Client: Which surface of the target does this minibinder cover? The target is a sulfurtransferase of the TusA family, and the binder has 80 residues.

Target sequence: MTSSSPSSSPPTSSSPGDELDIRGEVCPFTFVRTKLALESLPMGSVLRVITDHEPASRNIPRSATEWGQEVVAVAPLSPGIWAIDLRKRVR

Starting binder: SDELKERLKKDAKDLIDYLKDLKRYAEENGGKPSEEYIKQLDKFIKEMELIVKFLDFDPFEEDLEQIEEYIIETRNWLQN

Predicted structure:
Amino acid sequence: MTSSSPSSSPPTSSSPGDELDIRGEVCPFTFVRTKLALESLPMGSVLRVITDHEPASRNIPRSATEWGQEVVAVAPLSPGIWAIDLRKRVR
Amino acid sequence: SDELKERLKKDAKDLIDYLKDLKRYAEENGGKPSEEYIKQLDKFIKEMELIVKFLDFDPFEEDLEQIEEYIIETRNWLQN
């Protein structure tokens, strides 16, 4: 009985709320969508943003920092694709 | 600025209404001029809805400038 139950929930290998795939998007929607997604998450959550728009790999971390959130990591996943991990630290 | 933010919010809301009218007209007229056109209208509607929500979250001035440019580009696309 274990449960995976609804519990499947959390282990969380990026539930839909914890990963945002914005490949195909360009500014301003790269940060627009990132901000709205992170706003919807609980404090302390980490959002992984996947983008294929190279300027977003610099702009999203910069804007998240100005907003007061934590940039956990910025790393390429494959040629032309980046992952940006943000932790919610302010409401 | 707050004035620019409020203007862009109104512009985006007005554009949503216009886009929905264009989509409805196209659907009522047999999908003219094309399915791809209707899909692009849907994309713009969703994007403008995101903009309206985003503008409530204290956007940076750079964000406002980029949003303004995008709204202008969207209107230009609709006229071509």

Consultant: It covers a mostly helical patch. The target's Pro28, Phe29, Phe31, Val32 and Leu36 form a hydrophobic face, bordered by Glu25, Arg33, Lys35, Glu39, Ser63 and Glu66. The binder meets it with its second and third helices and the loop between them. Each effect comes from a model's assessment of the interface, so structures and outcomes alike are computed, not measured.

Client: All swaps are in the binder, and each candidate is compared with the template, the best design so far. What about glutamate 47 to phenylalanine? Glu47, in the second helix, rests against the target's Phe29, near the like-charged Glu25.

Consultant: Predicted affinity falls sharply, and the binder has no reliable placement. Removing the negative charge is not enough, perhaps because a bulky ring suits this edge of the patch poorly.

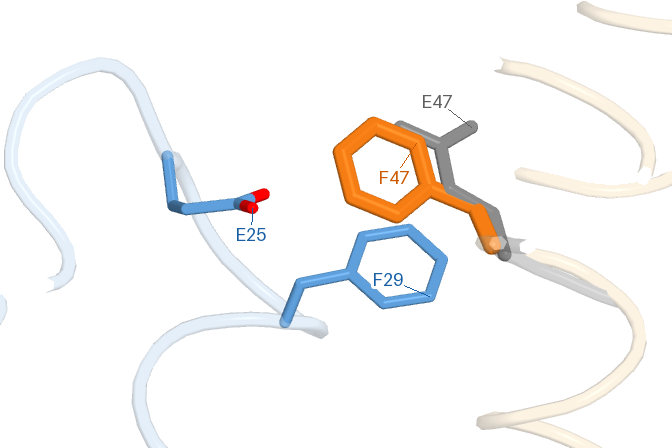
Glutamate 47 to phenylalanine, overlaid on the template's pose near the target's Glu25 and Phe29, with the old side chain gray, the new one orange and target residues blue. These views use one predicted model apiece and draw its polar contacts as dashes; only those that persist from model to model count as bonds in the text.

Client: And glutamate 47 to leucine, beside the same target residues?

Consultant: That too is predicted to impair binding severely, with the pose left uncertain. Despite the neighboring target ring, this position may be unsuited to hydrophobic side chains.

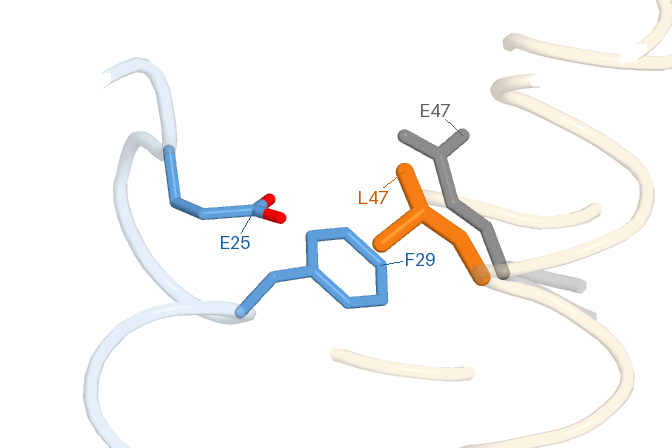
Glutamate 47 to leucine, with the target's Glu25 and Phe29.

Client: Phe54, in the second helix, lies against the target's Phe31, Val32, Lys35 and Leu36. What does phenylalanine 54 to methionine do?

Consultant: The candidate is predicted to bind more weakly, and its position is unresolved. Methionine is hydrophobic too, but a flexible chain probably cannot replace a broad, rigid ring at the center of the patch.

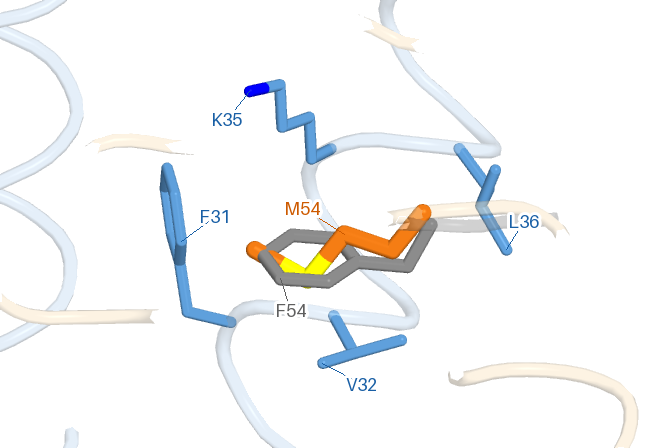
Phenylalanine 54 to methionine, with the target's Phe31, Val32, Lys35 and Leu36.

Client: In the third helix, Ile67 touches the target's Pro28. How does isoleucine 67 to arginine fare?

Consultant: Predicted binding is greatly reduced, with no dependable pose. Proline offers a nonpolar ring, so a long, charged side chain is plausibly a poor partner.

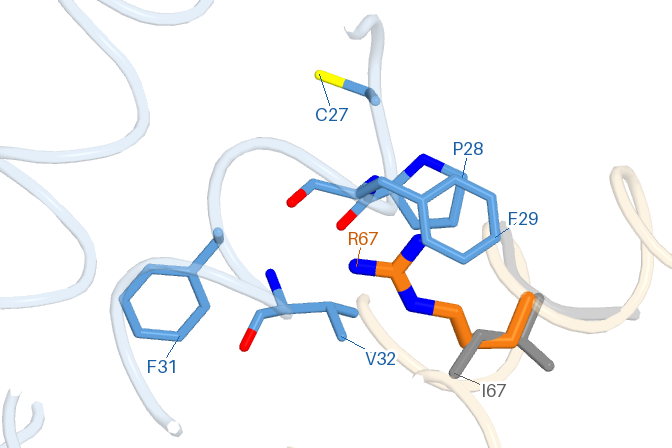
Isoleucine 67 to arginine, overlaid on the template's pose beside the target's Cys27, Pro28, Phe29, Phe31 and Val32.

Client: What about isoleucine 67 to leucine, at that same contact?

Consultant: It is predicted to be harmful, though less so than arginine, and the placement is again doubtful. Leucine has the same size but branches farther from the backbone, which suggests that shape matters here as well.

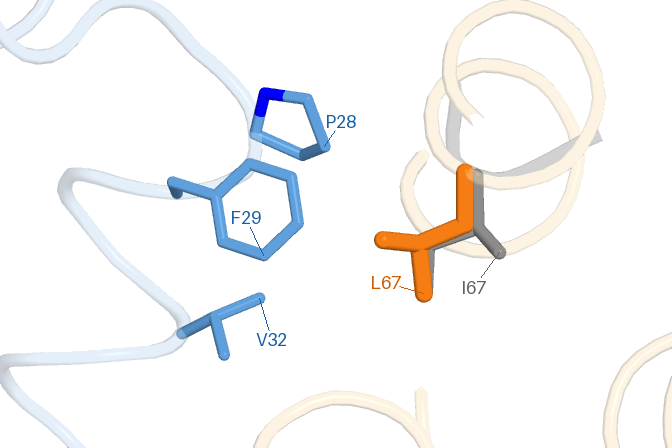
Isoleucine 67 to leucine, with the target's Pro28, Phe29 and Val32.

Client: Asp63, in the third helix, only grazes the target's Phe31. What happens with aspartate 63 to serine?

Consultant: Predicted affinity falls, and no clear pose emerges. So faint a contact hardly explains this, although the negative charge may matter with the target's Lys35 in the area.

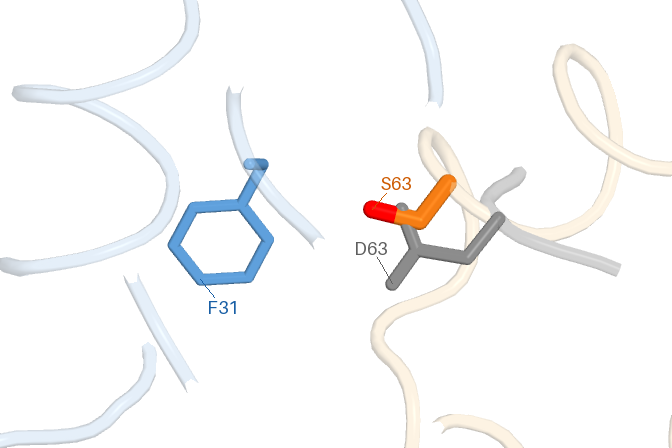
Aspartate 63 to serine, with the target's Phe31.

Client: How about glutamate 47 to aspartate, by the target's Phe29 and Glu25?

Consultant: The swap is predicted to impair binding, less severely than the hydrophobic replacements, and the pose is uncertain. Aspartate is shorter but keeps the charge that may repel the target's Glu25.

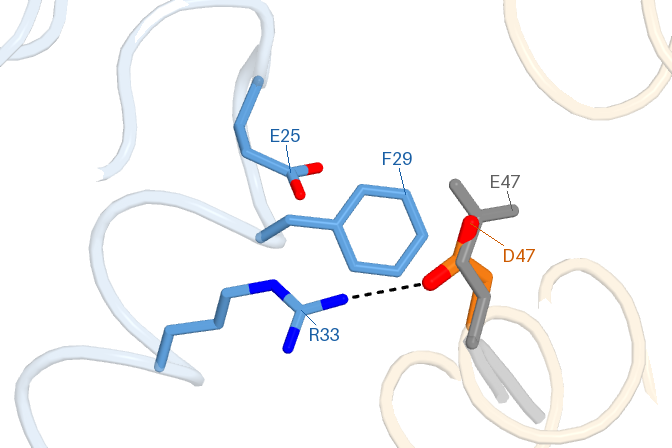
Glutamate 47 to aspartate, with the target's Glu25, Phe29 and Arg33.

Client: Leu50, in the second helix, sits against the target's Arg33 and Leu36. What of leucine 50 to phenylalanine?

Consultant: This candidate is predicted to bind far more weakly and cannot be placed with confidence. Leucine may already fill the space between the helices, leaving too little room for a ring.

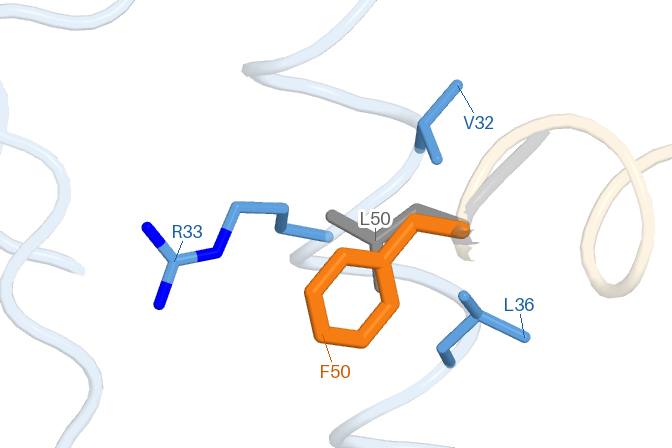
Leucine 50 to phenylalanine, overlaid on the template's pose near the target's Val32, Arg33 and Leu36.

Client: And phenylalanine 54 to tyrosine, where the ring meets the target's Phe31, Val32, Lys35 and Leu36?

Consultant: Predicted binding is reduced. Tyr54 keeps the target's Val32 and Lys35 but loses Phe31 and Leu36. The binder's Leu50 also parts from the target's Leu36, and its Phe57 from Glu39. The added hydroxyl probably fits badly in this nonpolar spot and disturbs its neighbors.

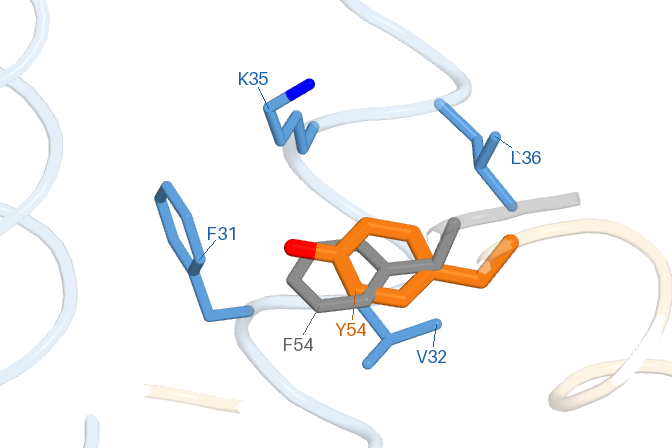
Phenylalanine 54 to tyrosine, with the target's Phe31, Val32, Lys35 and Leu36.

Client: What does glutamate 47 to asparagine do to the spot by the target's Phe29 and Glu25?

Consultant: It is predicted to improve binding, and this candidate becomes the template. Asn47 still touches the target's Phe29, without the like charge near Glu25. Given the other replacements, the position seems to prefer a small, polar, uncharged side chain. The gain comes even though the binder's Ile67 loses the target's Pro28 and its Lys46 approaches the like-charged Arg33.

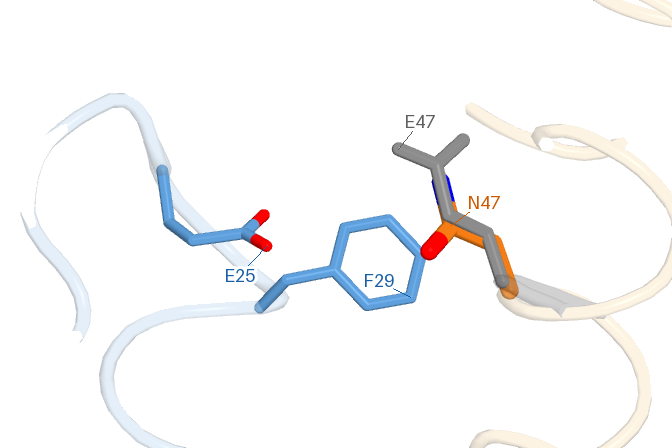
Glutamate 47 to asparagine, with the target's Glu25 and Phe29.

Client: Glu62, in the third helix, has no lasting contact with the target. What about glutamate 62 to tryptophan?

Consultant: Predicted affinity drops steeply. Trp62 reaches only the target's Ser63. In this template the large ring may find too little surface to settle against, though the contacts do not explain so large a loss.

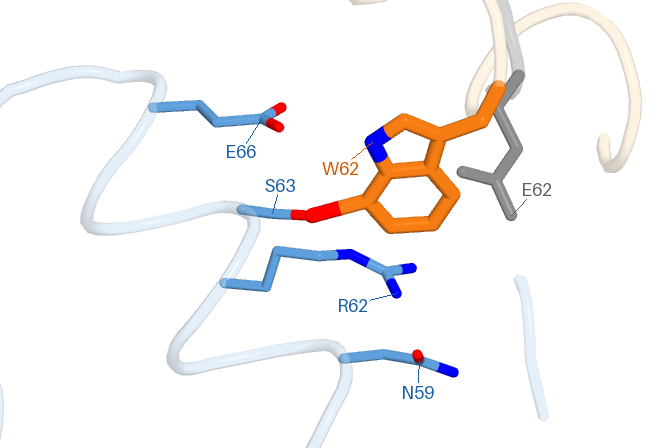
Glutamate 62 to tryptophan, with the target's Asn59, Arg62, Ser63 and Glu66.

Client: This candidate combines isoleucine 51 to leucine, lysine 53 to arginine and aspartate 63 to glutamate. Ile51 and Lys53, in the second helix, touch the target's Phe29 and Leu36 respectively, while Asp63 brushes its Phe31.

Consultant: Together they are predicted to be helpful, and all three enter the template. Leu51 touches the target's Val32 as well as Phe29, and Arg53 stays on Leu36. Glu63 lies against the target's Phe31, forms a salt bridge with Lys35 and hydrogen-bonds to Ser63. The binder's Gln66 and Tyr70 gain the target's Phe31 and Pro28 respectively, while backbone hydrogen bonds from its Phe57 and Asp58 to Lys35 disappear. Glutamate's longer reach and leucine's wider contact may both contribute, but no swap can be credited alone.

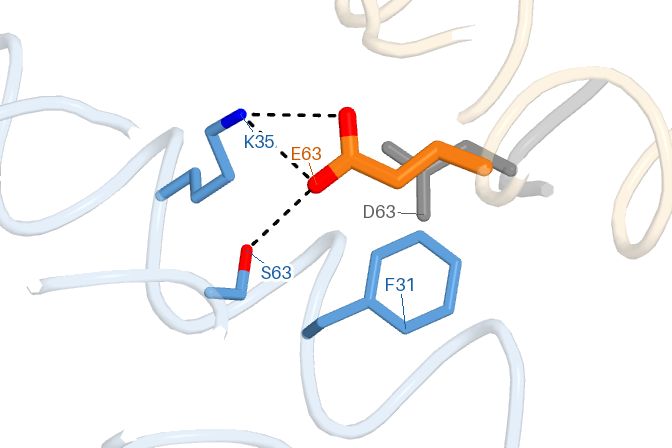
Aspartate 63 to glutamate, with the target's Phe31, Lys35 and Ser63.

Client: What about glutamate 62 to tryptophan on this template? Glu62 still has no steady partner on the target.

Consultant: Now the candidate is predicted to bind more tightly, and it becomes the template. Trp62 nestles against the target's Phe31, Asn59, Arg62 and Ser63 and hydrogen-bonds to Glu66. The binder's Phe57 gains contact with the target's Lys35, while its Glu63 loses the salt bridge there. Tryptophan offers both a broad surface and a hydrogen-bond donor, and the preceding three swaps presumably let it seat properly. The same swap can have opposite effects on different templates.

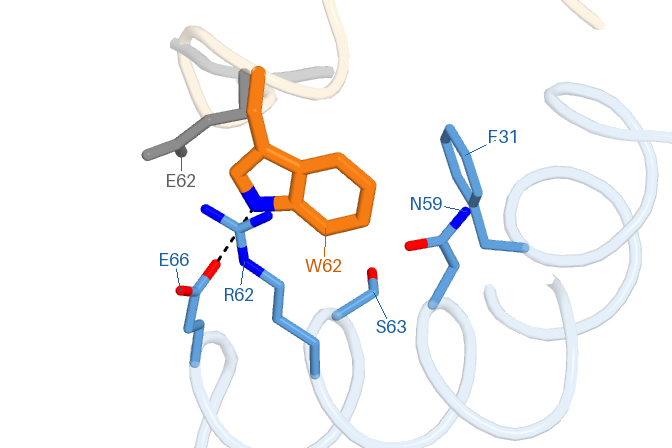
Glutamate 62 to tryptophan, with the target's Phe31, Asn59, Arg62, Ser63 and Glu66.

Client: Phe57, at the end of the second helix, touches the target's Lys35, Leu36 and Glu39. How does phenylalanine 57 to leucine fare?

Consultant: Predicted binding is essentially unchanged, so the template keeps Phe57. Leu57 loses the target's Leu36 but holds Lys35 and Glu39, adding a backbone hydrogen bond to Lys35. A ring seems dispensable at this rim.

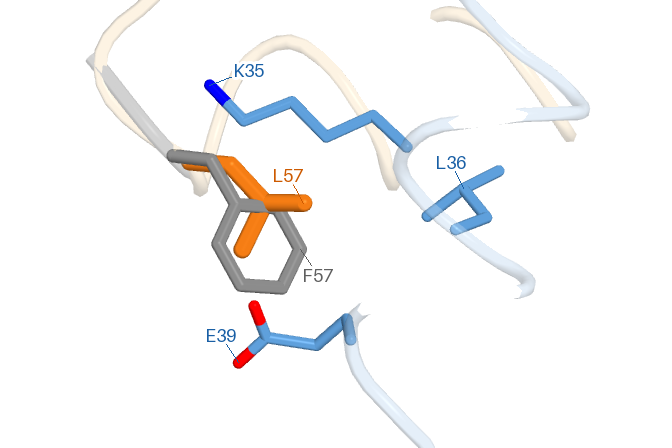
Phenylalanine 57 to leucine, with the target's Lys35, Leu36 and Glu39.

Client: Consider asparagine 47 to aspartate, phenylalanine 60 to serine and glutamine 79 to asparagine together. Asn47 touches the target's Phe29, and Phe60, in the loop, its Glu66 and Trp67. Gln79, in the third helix, has no regular contact.

Consultant: The set is predicted to impair binding. Asp47 stays on the target's Phe29, Ser60 hydrogen-bonds to Glu66 but gives up Trp67, and Asn79 stays clear. The binder's Glu63 regains its salt bridge, but Trp62 loses its hydrogen bond and Ile67 its contact with the target's Pro28. The restored charge at 47 and the missing ring at 60 are plausible causes that cannot be separated here.

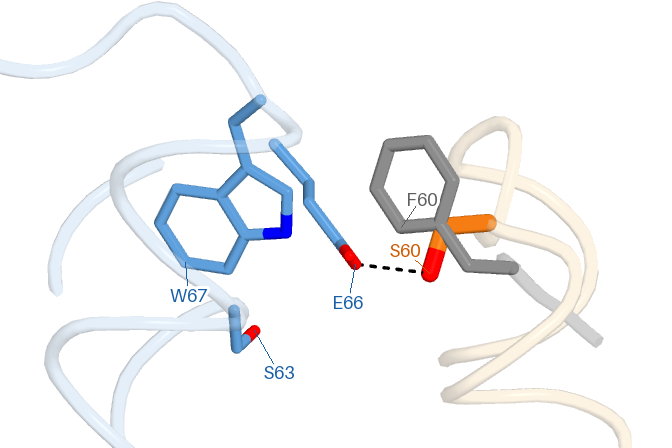
Phenylalanine 60 to serine, with the target's Ser63, Glu66 and Trp67.

Client: What does glutamate 63 to arginine do? Glu63 rests on the target's Phe31 and hydrogen-bonds to its Ser63.

Consultant: Predicted affinity falls a long way, and the pose becomes unreliable. Arginine is bulkier and reverses the charge near the target's Lys35. Along with the serine result, that suggests a preference for an acidic side chain.

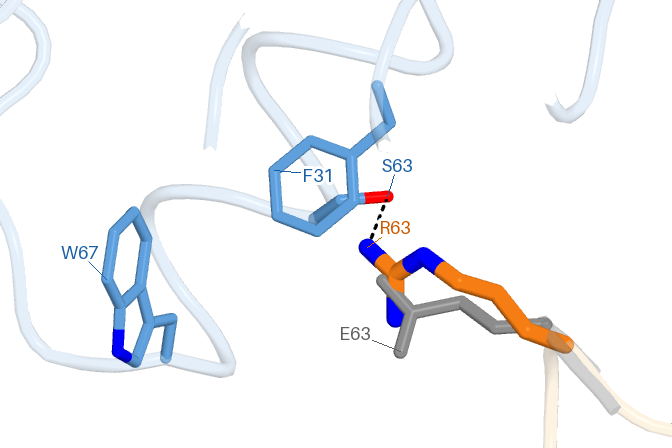
Glutamate 63 to arginine, with the target's Phe31, Ser63 and Trp67.

Client: How about phenylalanine 54 to valine, glutamate 63 to methionine and glutamine 66 to threonine? Phe54 now touches the target's Phe31, Val32, Lys35 and Trp67. Glu63 meets the target's Phe31 and Ser63, and Gln66, in the third helix, also meets Phe31.

Consultant: The combination is predicted to be very harmful. The binder shifts, and Val54 only skims the target's Val32. Met63 touches the target's Phe31 and Lys35 without the hydrogen bond, and Thr66 moves to Pro28. The binder's Leu50, Arg53 and Phe57 lose the target's Arg33, Leu36 and Lys35 respectively. Shrinking the central ring may hollow out the interface, though the other swaps could share the blame.

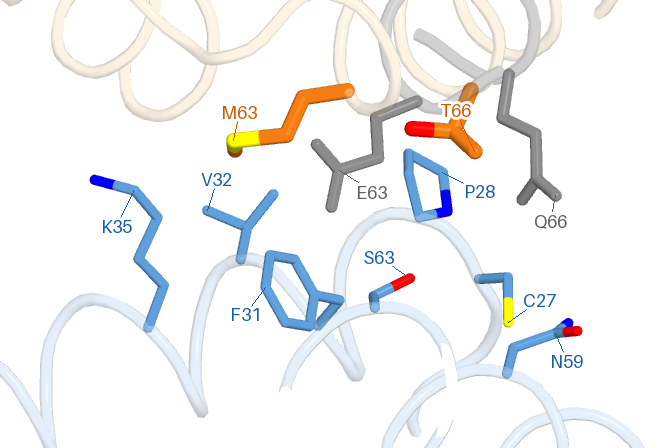
Glutamate 63 to methionine and glutamine 66 to threonine, with the target's Cys27, Pro28, Phe31, Val32, Lys35, Asn59 and Ser63.

Client: Lys46, in the second helix, has no persistent target contact in this template. What about lysine 46 to glutamate?

Consultant: It is predicted to be harmless but no real gain, so the template stays. Glu46 forms a salt bridge with the target's Arg33. The binder's Lys43 pairs with the target's Glu25 but also nears the like-charged Arg33. These effects may cancel, and salt bridges exposed to water often add little.

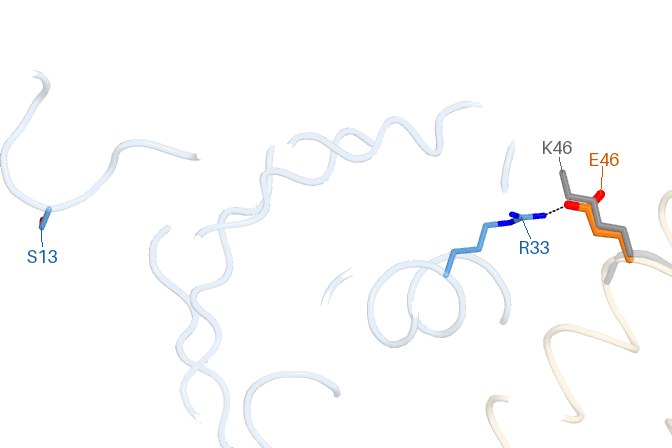
Lysine 46 to glutamate, with the target's Ser13 and Arg33.

Client: And leucine 51 to phenylalanine, isoleucine 67 to glutamate and tyrosine 70 to arginine? Leu51 touches the target's Phe29 and Val32. In the third helix, Ile67 meets the target's Pro28, and Tyr70 its Pro28 and Phe29.

Consultant: Predicted binding is much reduced, with no trustworthy placement. Putting charges against a nonpolar surface is probably costly, and the larger ring at 51 may add crowding, but their shares are unknown.

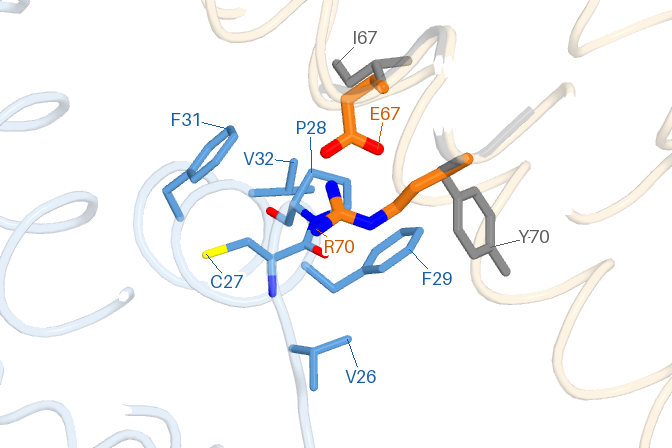
Tyrosine 70 to arginine and isoleucine 67 to glutamate, overlaid on the template's pose near the target's Val26, Cys27, Pro28, Phe29, Phe31 and Val32.

Client: Which design comes out best overall?

Consultant: The template carrying Asn47, Leu51, Arg53, Trp62 and Glu63. It is predicted to bind far more tightly than the starting binder, with a confidently modelled interface.

Final binder: SDELKERLKKDAKDLIDYLKDLKRYAEENGGKPSEEYIKQLDKFIKNMELLVRFLDFDPFEWELEQIEEYIIETRNWLQN

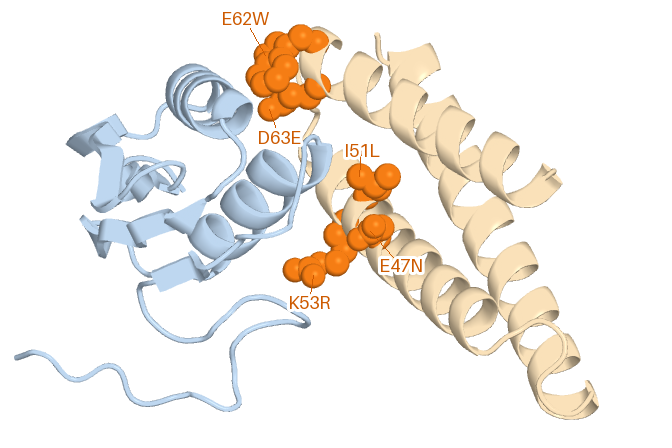
The whole final complex, with the target pale blue, the binder pale orange and side chains that differ from the start as orange spheres.

Client: So what does this target want from a binder?

Consultant: The predictions favor a closely fitted hydrophobic center. The binder's Phe54 sits against the target's Phe31 and Val32, with Leu50 on Leu36, Leu51 on Phe29 and Val32, and Ile67 and Tyr70 over Pro28. Around that center, they favor small, neutral Asn47 near the target's Glu25 and acidic Glu63 by its Phe31 and Ser63. Tryptophan at 62, reaching the target's Glu66, is favored only with Leu51, Arg53 and Glu63 in the design. Position 57 accepts leucine or phenylalanine, while the evidence for keeping Phe60 and Tyr70 comes only from combined swaps.

They disfavor replacing Phe54 or Ile67, even with similar residues, and enlarging Leu50. They also weigh against hydrophobic or acidic side chains at 47, serine or arginine at 63, and charges over the target's Pro28. An extra salt bridge at the rim brings no predicted advantage in itself.